# Substitutions in a minibinder against a Thiothrix DUF5329 domain-containing protein

Target sequence: MQRRLGWVFGLWILWSVPAWASDYQQEIKHLLNYIKTTDCDYQRNGLTYTGSEAVVHVQRKYDYFQAKINSAEDFVRLCATKSELTGQAYQVQCPNQAKQTSAAWLLKELQQFRQ

Starting binder, 63 residues: MTEKDRQEIYSLIRQIKEEAGGSYDPYGYFELNDVIESTPDPERVKEYLRNVLNLLKERRENQ

Co-folded model of the target and the binder:
């Protein structure tokens, strides 16, 4: 015995913008804060940066690419993956860990944030 | 930043553009401006630009 109220479905669909559509901007804010507050070394074209230095660069790329970014994955790919000048991938080295790419580091955090 | 620092930075930028083939690249100009504006220490700016130049030279030589 199923009761179906079709007009109730229409009301919710029309006025509820999915929260997940705005959630990628919250995901990006989380990733920016994750970079800012890290104890890891952030490496870009042979120089080493603190998290507070690195986040300035990544924020400037975010501002530049903002119209092309429709997901947190777009943010990582366009803003935090590689130098556009050299094509060299950004690297991260956390205390007592092997070096990894910035992209892999951030995508792991994104996956954890979503859980 | 001193005038000497500015002249050295401009010289490095000119060399980077020549090494990249002299063609205009809007993302390349953005990244050059970004490092200058976001890095207060001119010695770090110059080190960044020298590293970029060396990476571009190595890439060209390996082709």
């Amino acid at each position: 015995m199923q009761r179906r109220l079709g007009w109730v479905f229409g009301l919710w669909i029309l006025w509820s913008v999915p929260a997940w559509a705005s959630d990628y901007q919250q995901e990006i804010k989380h990733l920016l804060n994750y970079i800012k507050t890290t104890d890891c070394d952030y490496q870009r074209n042979g120089l080493t940066y603190t998290g507070s230095e690195a986040v300035v660069h990544v924020q400037r790329k975010y501002d530049y690419f903002q119209a092309k970014i429709n997901s947190a994955e777009d943010f990582v790919r366009l803003c935090a993956t590689k130098s556009e000048l050299t094509g060299q991938a950004y690297q991260v080295q956390c205390p007592n860990q092997a070096k990894q790419t910035s992209a892999a580091w951030l995508l792991k955090e994104l996956q954890q944030f979503r859980q | 930043m001193t005038e000497k620092d500015r002249q050295e930075i401009y010289s490095l930028i000119r060399q980077i553009k020549e090494e990249a083939g002299g063609s205009y690249d809007p993302y390349g100009y953005f990244e050059l401006n970004d490092v200058i504006e976001s890095t207060p220490d001119p010695e770090r700016v110059k080190e960044y630009l020298r590293n970029v130049l060396n990476l571009l030279k190595e890439r060209r030589e390996n082709q």

The site combined a target helix carrying H57, R60, K61, Y64, F65 and K68, a strand and loop region from R44 to Y49, and a loop from K82 to Y90. Binder helix 2 lay against the target helix and S83 to L85, while binder helix 3 covered the region around target N45 and T86. All structures and binding changes described here were computed, and none was measured in the lab. Each mutant was built on and compared with the template, meaning the best design up to that point.

1. F to N at position 30 replaced a ring in binder helix 2 that lay against target R60, K61 and Y64. The substitution was worth a look, because it improved predicted binding, and this mutant became the template. N30 made no steady contact, but the backbone of binder Y27 and G28 gained hydrogen bonds to target Y64, and binder Y29 met target K61. Removing the bulky ring may have let the helix settle differently.

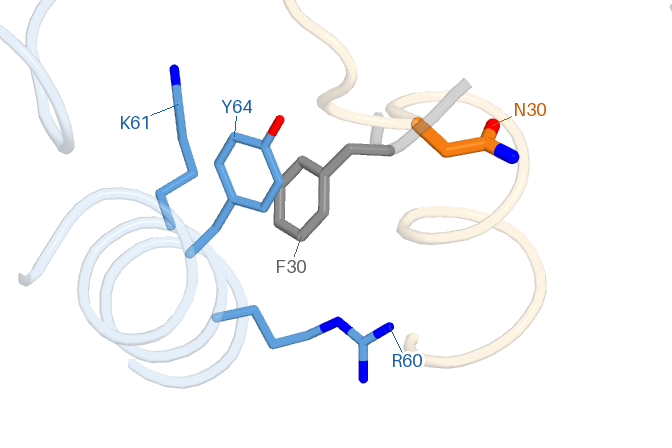
F to N at position 30 beside target R60, K61 and Y64, with the old side chain gray, the new one orange and target residues blue. Dashes in these pictures mark polar contacts in a single prediction; only those that persist from model to model count as bonds in the text.

2. V to I at position 52 enlarged a helix 3 residue nestled among target N45, L85 and T86. One would expect this mutant to bind much more weakly than the template, and it was dropped. I52 touched the same three residues, so the contacts did not explain the loss. The space may have been too tight for another methylene group.

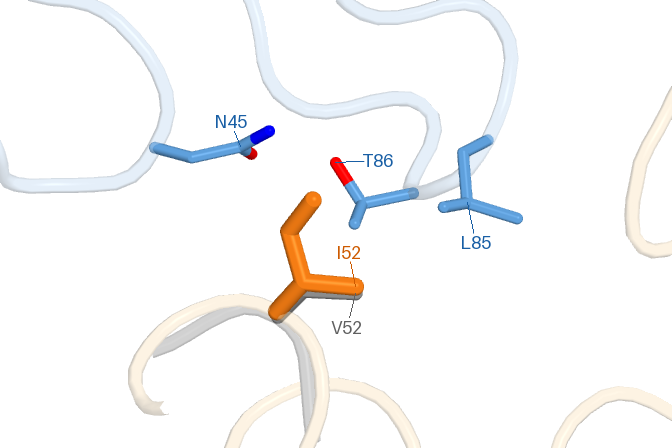
V to I at position 52, with target N45, L85 and T86.

3. D to E at position 34 came with E to D at position 37, both in helix 2. D34 had formed salt bridges with target R44 and R60 and a hydrogen bond with H57, while E37 paired with target R60. According to the model, the pair decreased binding, so the template stood. E34 kept its links to target R44 and H57, but both salt bridges to R60 vanished. With charge unchanged, side-chain reach probably mattered.

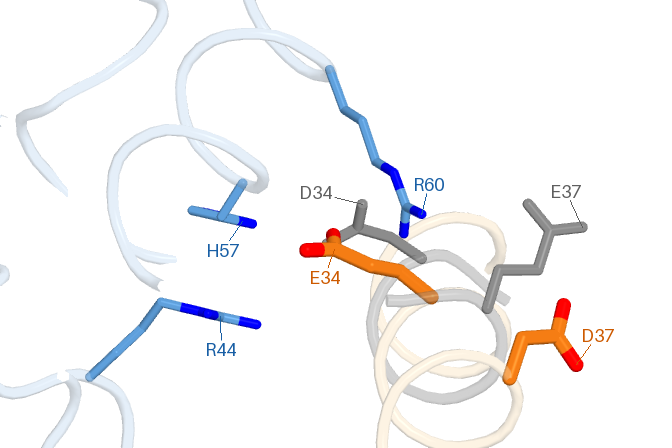
D to E at position 34 and E to D at position 37, with target R44, H57 and R60.

4. E to Q at position 31 was paired with N to Q at position 33. In helix 2, E31 had hydrogen-bonded to target N45, S83 and the backbone of E84 and L85, whereas N33 only grazed target R60. The pair appeared to compromise predicted binding severely and was discarded. No reliable pose emerged. The well-connected E31 was the likelier cause, though this mutant could not separate the two.

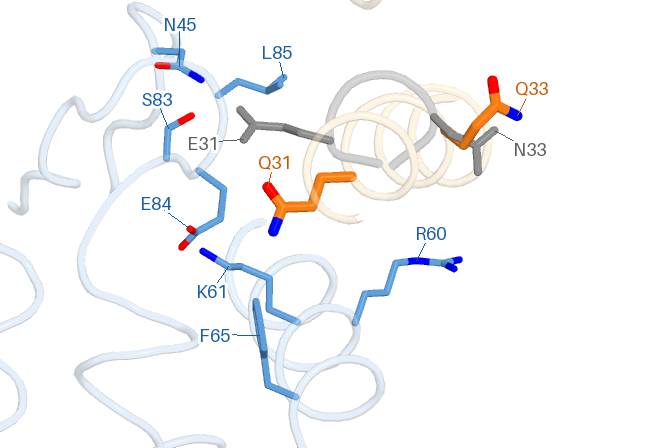
E to Q at position 31 and N to Q at position 33, with target N45, R60 and S83 to L85.

5. L to K at position 32, E to Y at position 37 and N to H at position 51 were made together. The old residues had, respectively, rested on target L85, paired with R60 and hydrogen-bonded to the N45 backbone. The modelled interaction lost much of its strength, and the template was kept. The binder could not be placed with confidence. A charge beside a leucine, a lost acid and a bulkier ring were all plausible causes.

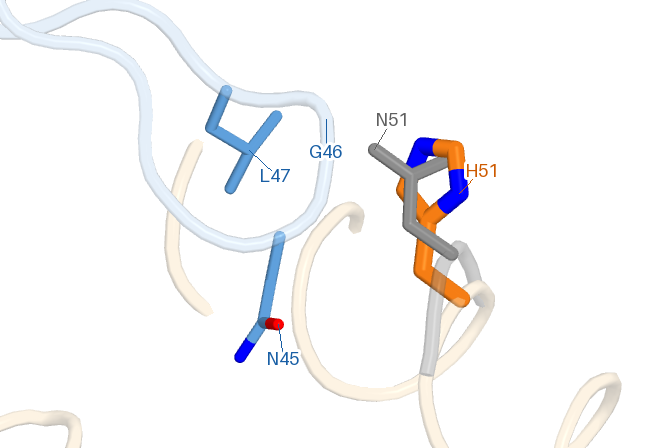
N to H at position 51, with target N45, G46 and L47.

6. Y to E at position 48 and L to I at position 55 altered helix 3. Y48 had lain against target R44, N45 and L47, and L55 against target N45, T86 and Q88. The mutant showed essentially no change in predicted affinity and was not adopted. E48 formed a salt bridge with target R44 and hydrogen bonds with N45 and Y49, but I55 lost target N45, and binder E37 lost its salt bridge. Gains and losses may have cancelled.

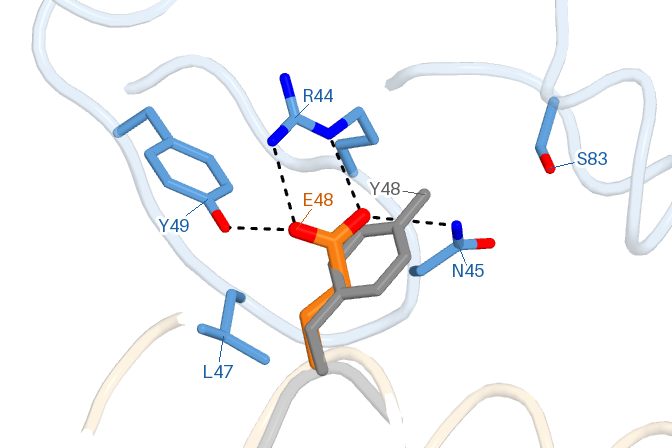
Y to E at position 48, with target R44, N45, L47 and Y49.

7. D to N at position 34 removed the charge that engaged target R44 and R60, next to H57. This impaired predicted binding, so D34 stayed. N34 still touched target R60 and hydrogen-bonded to it through the backbone, but both salt bridges and the H57 bond were gone. Since the two side chains are similar in size, charge was the likely difference.

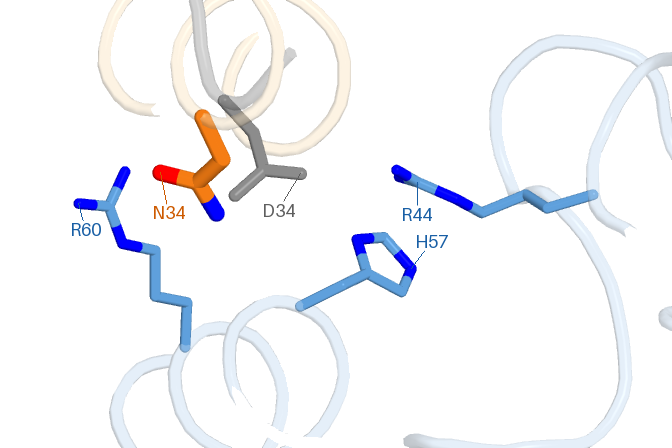
D to N at position 34, with target R44, H57 and R60.

8. Y to E at position 27 and S to E at position 38 added acids near either end of helix 2. Y27 had made a backbone hydrogen bond to target Y64, and S38 had only brushed target V56 and R60. One would expect this mutant to bind more tightly, and it became the template. E27 lay against target F65 and E84. E38 formed a salt bridge with target R44 and a hydrogen bond with H57, while binder E31 gained a salt bridge with target K61. Extra negative charge probably suited this basic surface, though neither substitution was tested alone.

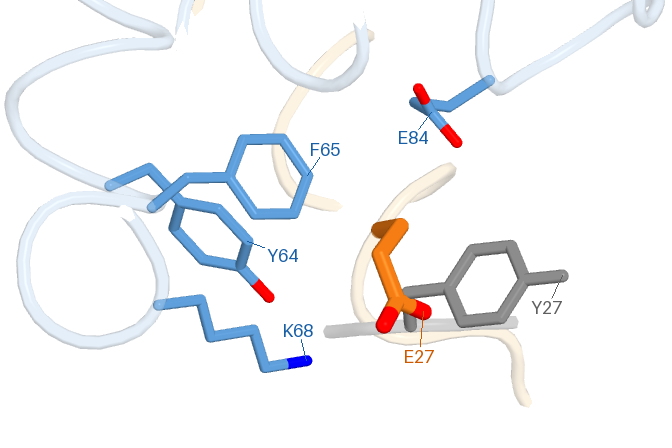
Y to E at position 27, with target Y64, F65, K68 and E84.

9. G to A at position 28, L to I at position 55 and R to K at position 59 were combined. G28 had scarcely reached target E84 and L85, L55 had touched target N45, T86 and Q88, and R59 had hydrogen-bonded to the target T86 backbone. According to the model, the set increased binding, and all three were carried forward. A28 rested on target E84, I55 kept N45 and T86, and K59 preserved the backbone bond. Alanine may have filled a gap and steadied helix 2, but its share of the gain was unknown.

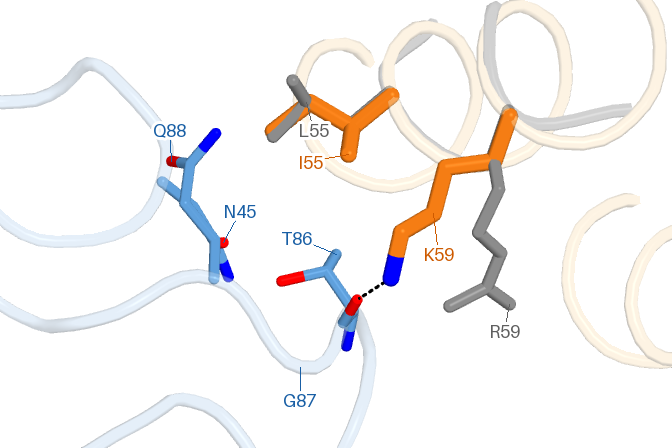
L to I at position 55 and R to K at position 59, with target N45, T86, G87 and Q88.

10. D to N at position 34, T to L at position 39 and V to S at position 52 came next. D34 had paired with target R60, the loop residue T39 had no steady partner, and V52 had sat among target N45, L85 and T86. The set appeared to compromise predicted binding and was dropped. L39 reached target Y49 and S52 hydrogen-bonded to N45, but the salt bridge from position 34 and the contact from 52 to target T86 were lost. Either loss could have contributed.

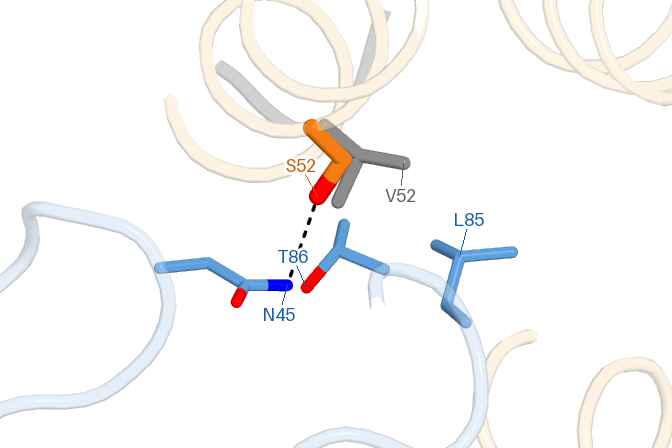
V to S at position 52, with target N45, L85 and T86.

11. N to Q at position 30 lengthened an amide that by then rested on target Y64. The modelled interaction kept about the strength of the template, which was retained. Q30 made the same contact, suggesting room for either amide.

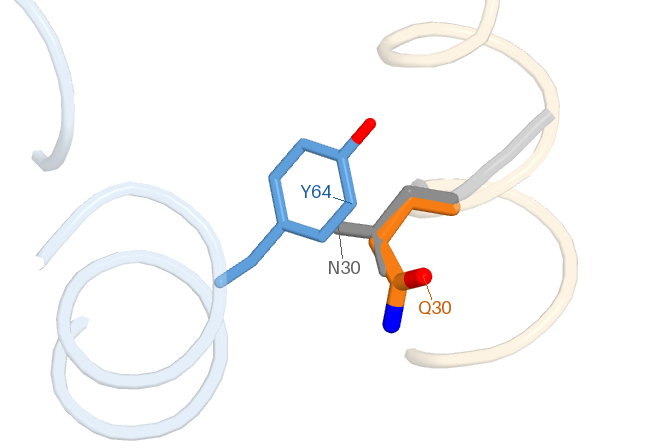
N to Q at position 30, with target Y64.

12. L to V at position 32, P to A at position 42 and Y to E at position 48 were combined. L32 had touched target L85, P42 had no steady contact, and Y48 had covered target R44, N45 and L47. The mutant showed a loss of predicted affinity and was set aside. V32 still touched target L85, A42 made no contact, and E48 again paired with target R44. The contacts gave no clear explanation, although the shorter valine may have covered L85 less well.

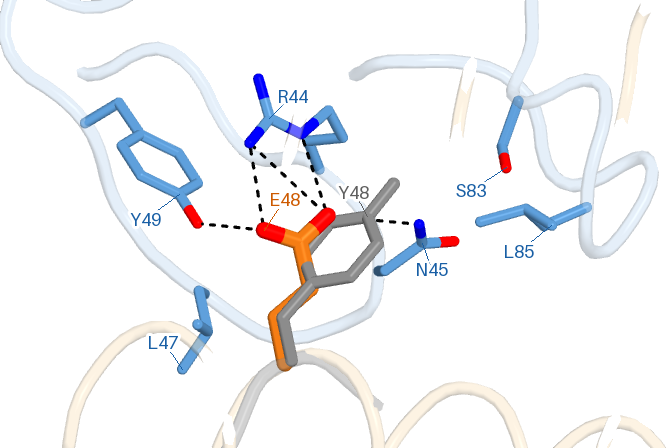
Y to E at position 48, with target R44, N45, L47, Y49 and L85.

13. D to N at position 34, T to L at position 39 and Y to E at position 48 were recombined. In the template, D34 paired with target R60, T39 lacked a partner, and Y48 lay on target R44, N45 and L47. The combination hardly moved predicted binding, and the template stayed. N34 lost its salt bridge, while L39 met target Y49 and E48 paired with target R44. These gains may have offset the missing charge at position 34.

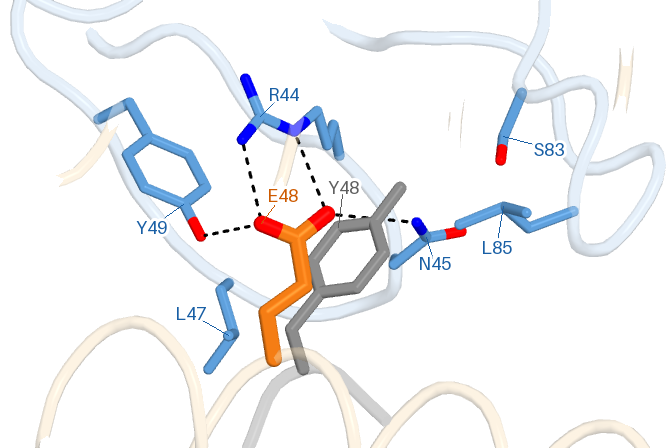
Y to E at position 48, with target R44, N45, L47 and Y49.

14. E to M at position 27, R to H at position 44 and E to P at position 47 spanned both binding helices. E27 had touched target F65 and E84 and, in this template, paired with K68. Binder R44 had hydrogen-bonded to the target T48 backbone, and E47 had leaned on target L47. One would expect far weaker binding from this mutant, which was discarded. M27 added contact with target Y64 but lost the salt bridge, H44 shifted to target Y49, and P47 made no steady contact. Proline, which cannot donate a backbone hydrogen bond, may also have disturbed helix 3.

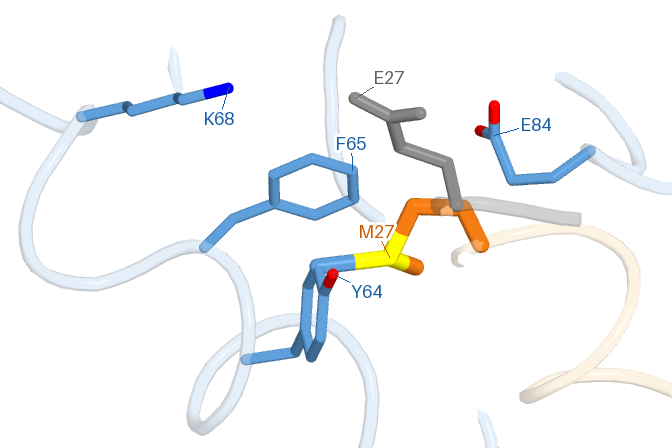
E to M at position 27, with target Y64, F65, K68 and E84.

15. E to A at position 27 accompanied Y to F at position 48. E27 had paired with target K68, and Y48 had hydrogen-bonded to target N45. According to the model, binding was largely unaffected, so the template stood. Both polar links disappeared, but A27 still touched target F65 and E84 and made a backbone hydrogen bond to Y64, while F48 lay on target N45, L47 and L85. Neither lost link seemed essential.

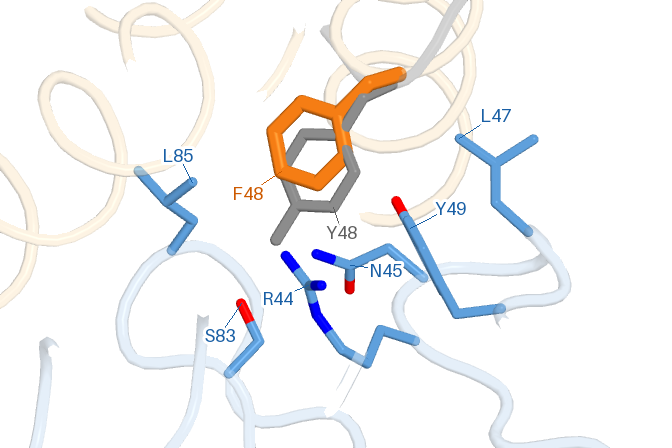
Y to F at position 48, with target R44, N45, L47 and L85.

16. P to A at position 42 changed a helix 3 residue with no steady target contact. It appeared neutral in the prediction and was not kept. A42 also stayed clear of the target, which suggested that this substitution was not the main problem in mutant 12.

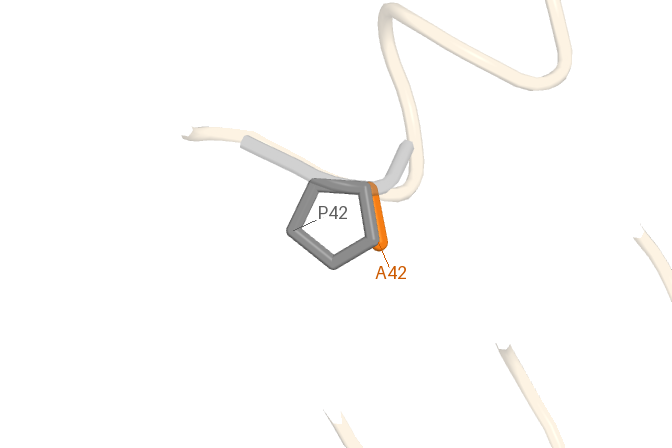
P to A at position 42, with no target residue near enough to be drawn.

17. N to V at position 30 and E to W at position 37 replaced helix 2 residues that touched target Y64 and R60, respectively. The modelled interaction lost strength against the template, which was kept. V30 stayed on target Y64, but W37 found no steady partner. Binder E27, E31 and E38 lost their salt bridges, although D34 gained one with target R44. The hydrophobic pair may have shifted the helix against its charged partners.

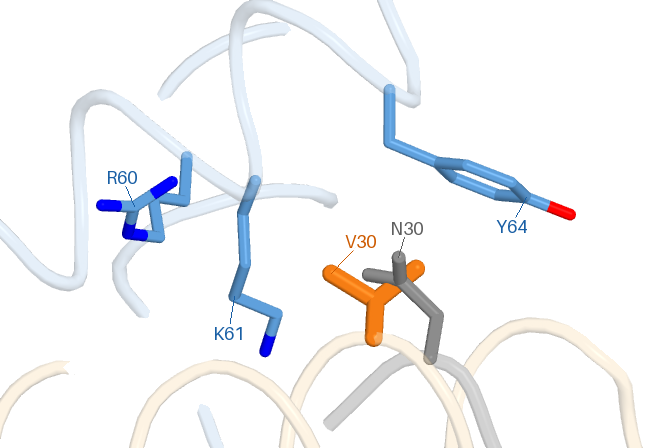
N to V at position 30, with target R60, K61 and Y64.

18. E to Q at position 31 was made alone. E31 had paired with target K61, hydrogen-bonded to S83 and the E84 backbone, and touched L85. The mutant showed a large loss of predicted affinity and was dropped. Q31 kept the bond to target S83 and touched H57 and E84, but lost the salt bridge and the backbone bond. An amide of nearly the same shape apparently could not replace the carboxylate, which could also account for mutant 4.

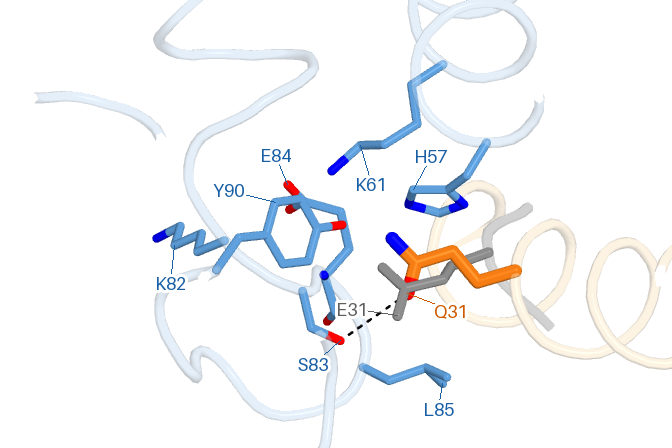
E to Q at position 31, with target H57, K61, S83, E84 and L85.

19. D to Q at position 34, E to A at position 38 and E to D at position 47 were combined. D34 had paired with target R60, E38 had engaged target R44 and H57, and E47 had touched target L47. The set impaired predicted binding and was not adopted. Q34 hydrogen-bonded to target R60, A38 only skimmed it, and D47 made no steady contact. Losing two salt bridges was a likely cause, though no substitution was isolated.

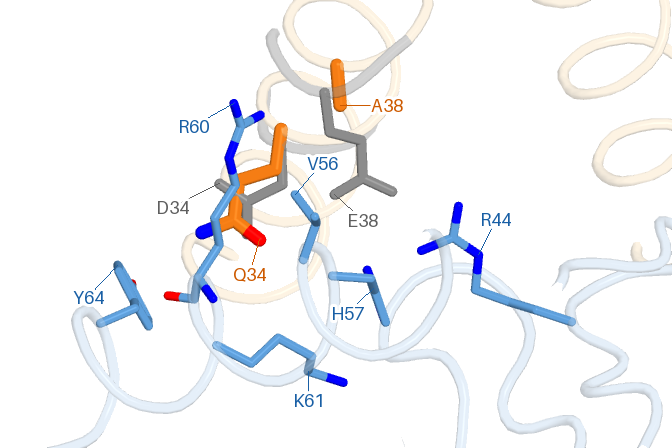
D to Q at position 34 and E to A at position 38, with target R44, H57 and R60.

The best design was mutant 9, which had a confidently modelled interface and was predicted to bind far better than the starting binder. It carried Y to E at position 27, G to A at 28, F to N at 30, S to E at 38, L to I at 55 and R to K at 59.

Final binder: MTEKDRQEIYSLIRQIKEEAGGSYDPEAYNELNDVIEETPDPERVKEYLRNVLNILKEKRENQ

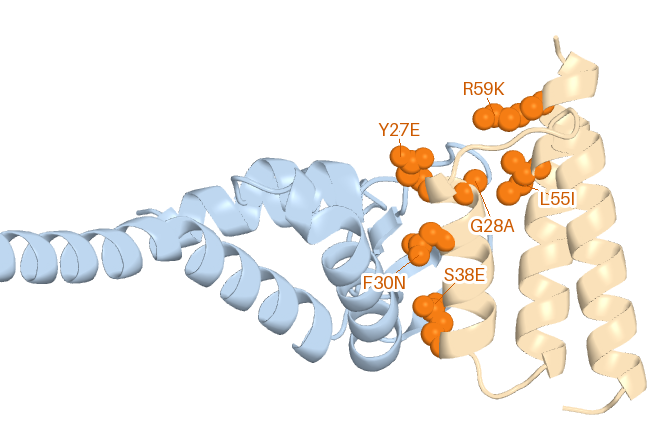
The final complex, with the target pale blue, the binder pale orange and the side chains that differ from the start shown as orange spheres.

Overall, the predictions favored an acidic face on binder helix 2 against target R44, H57, R60 and K61. The clearest requirement was E31, between target K61 and the S83 to L85 loop. D34 was preferred beside target R60, although one combination tolerated its loss, and E37 and E38 completed the face. Position 30 did better with an amide, N or Q, than with phenylalanine, while position 27 accepted E or A.

Around target N45, L85 and T86, the predictions favored closely fitting nonpolar side chains, with V52 the best supported and L32 and I55 alongside it. Binder R44, N51 and K59 supplied hydrogen bonds to the target backbone. Position 48 tolerated Y, F or E in some combinations, and position 42 took P or A. The predictions argued most firmly against neutralizing E31 or enlarging V52 to isoleucine. Bulky aromatics at position 37 and proline at position 47 also looked unfavorable, but were tested only alongside other substitutions.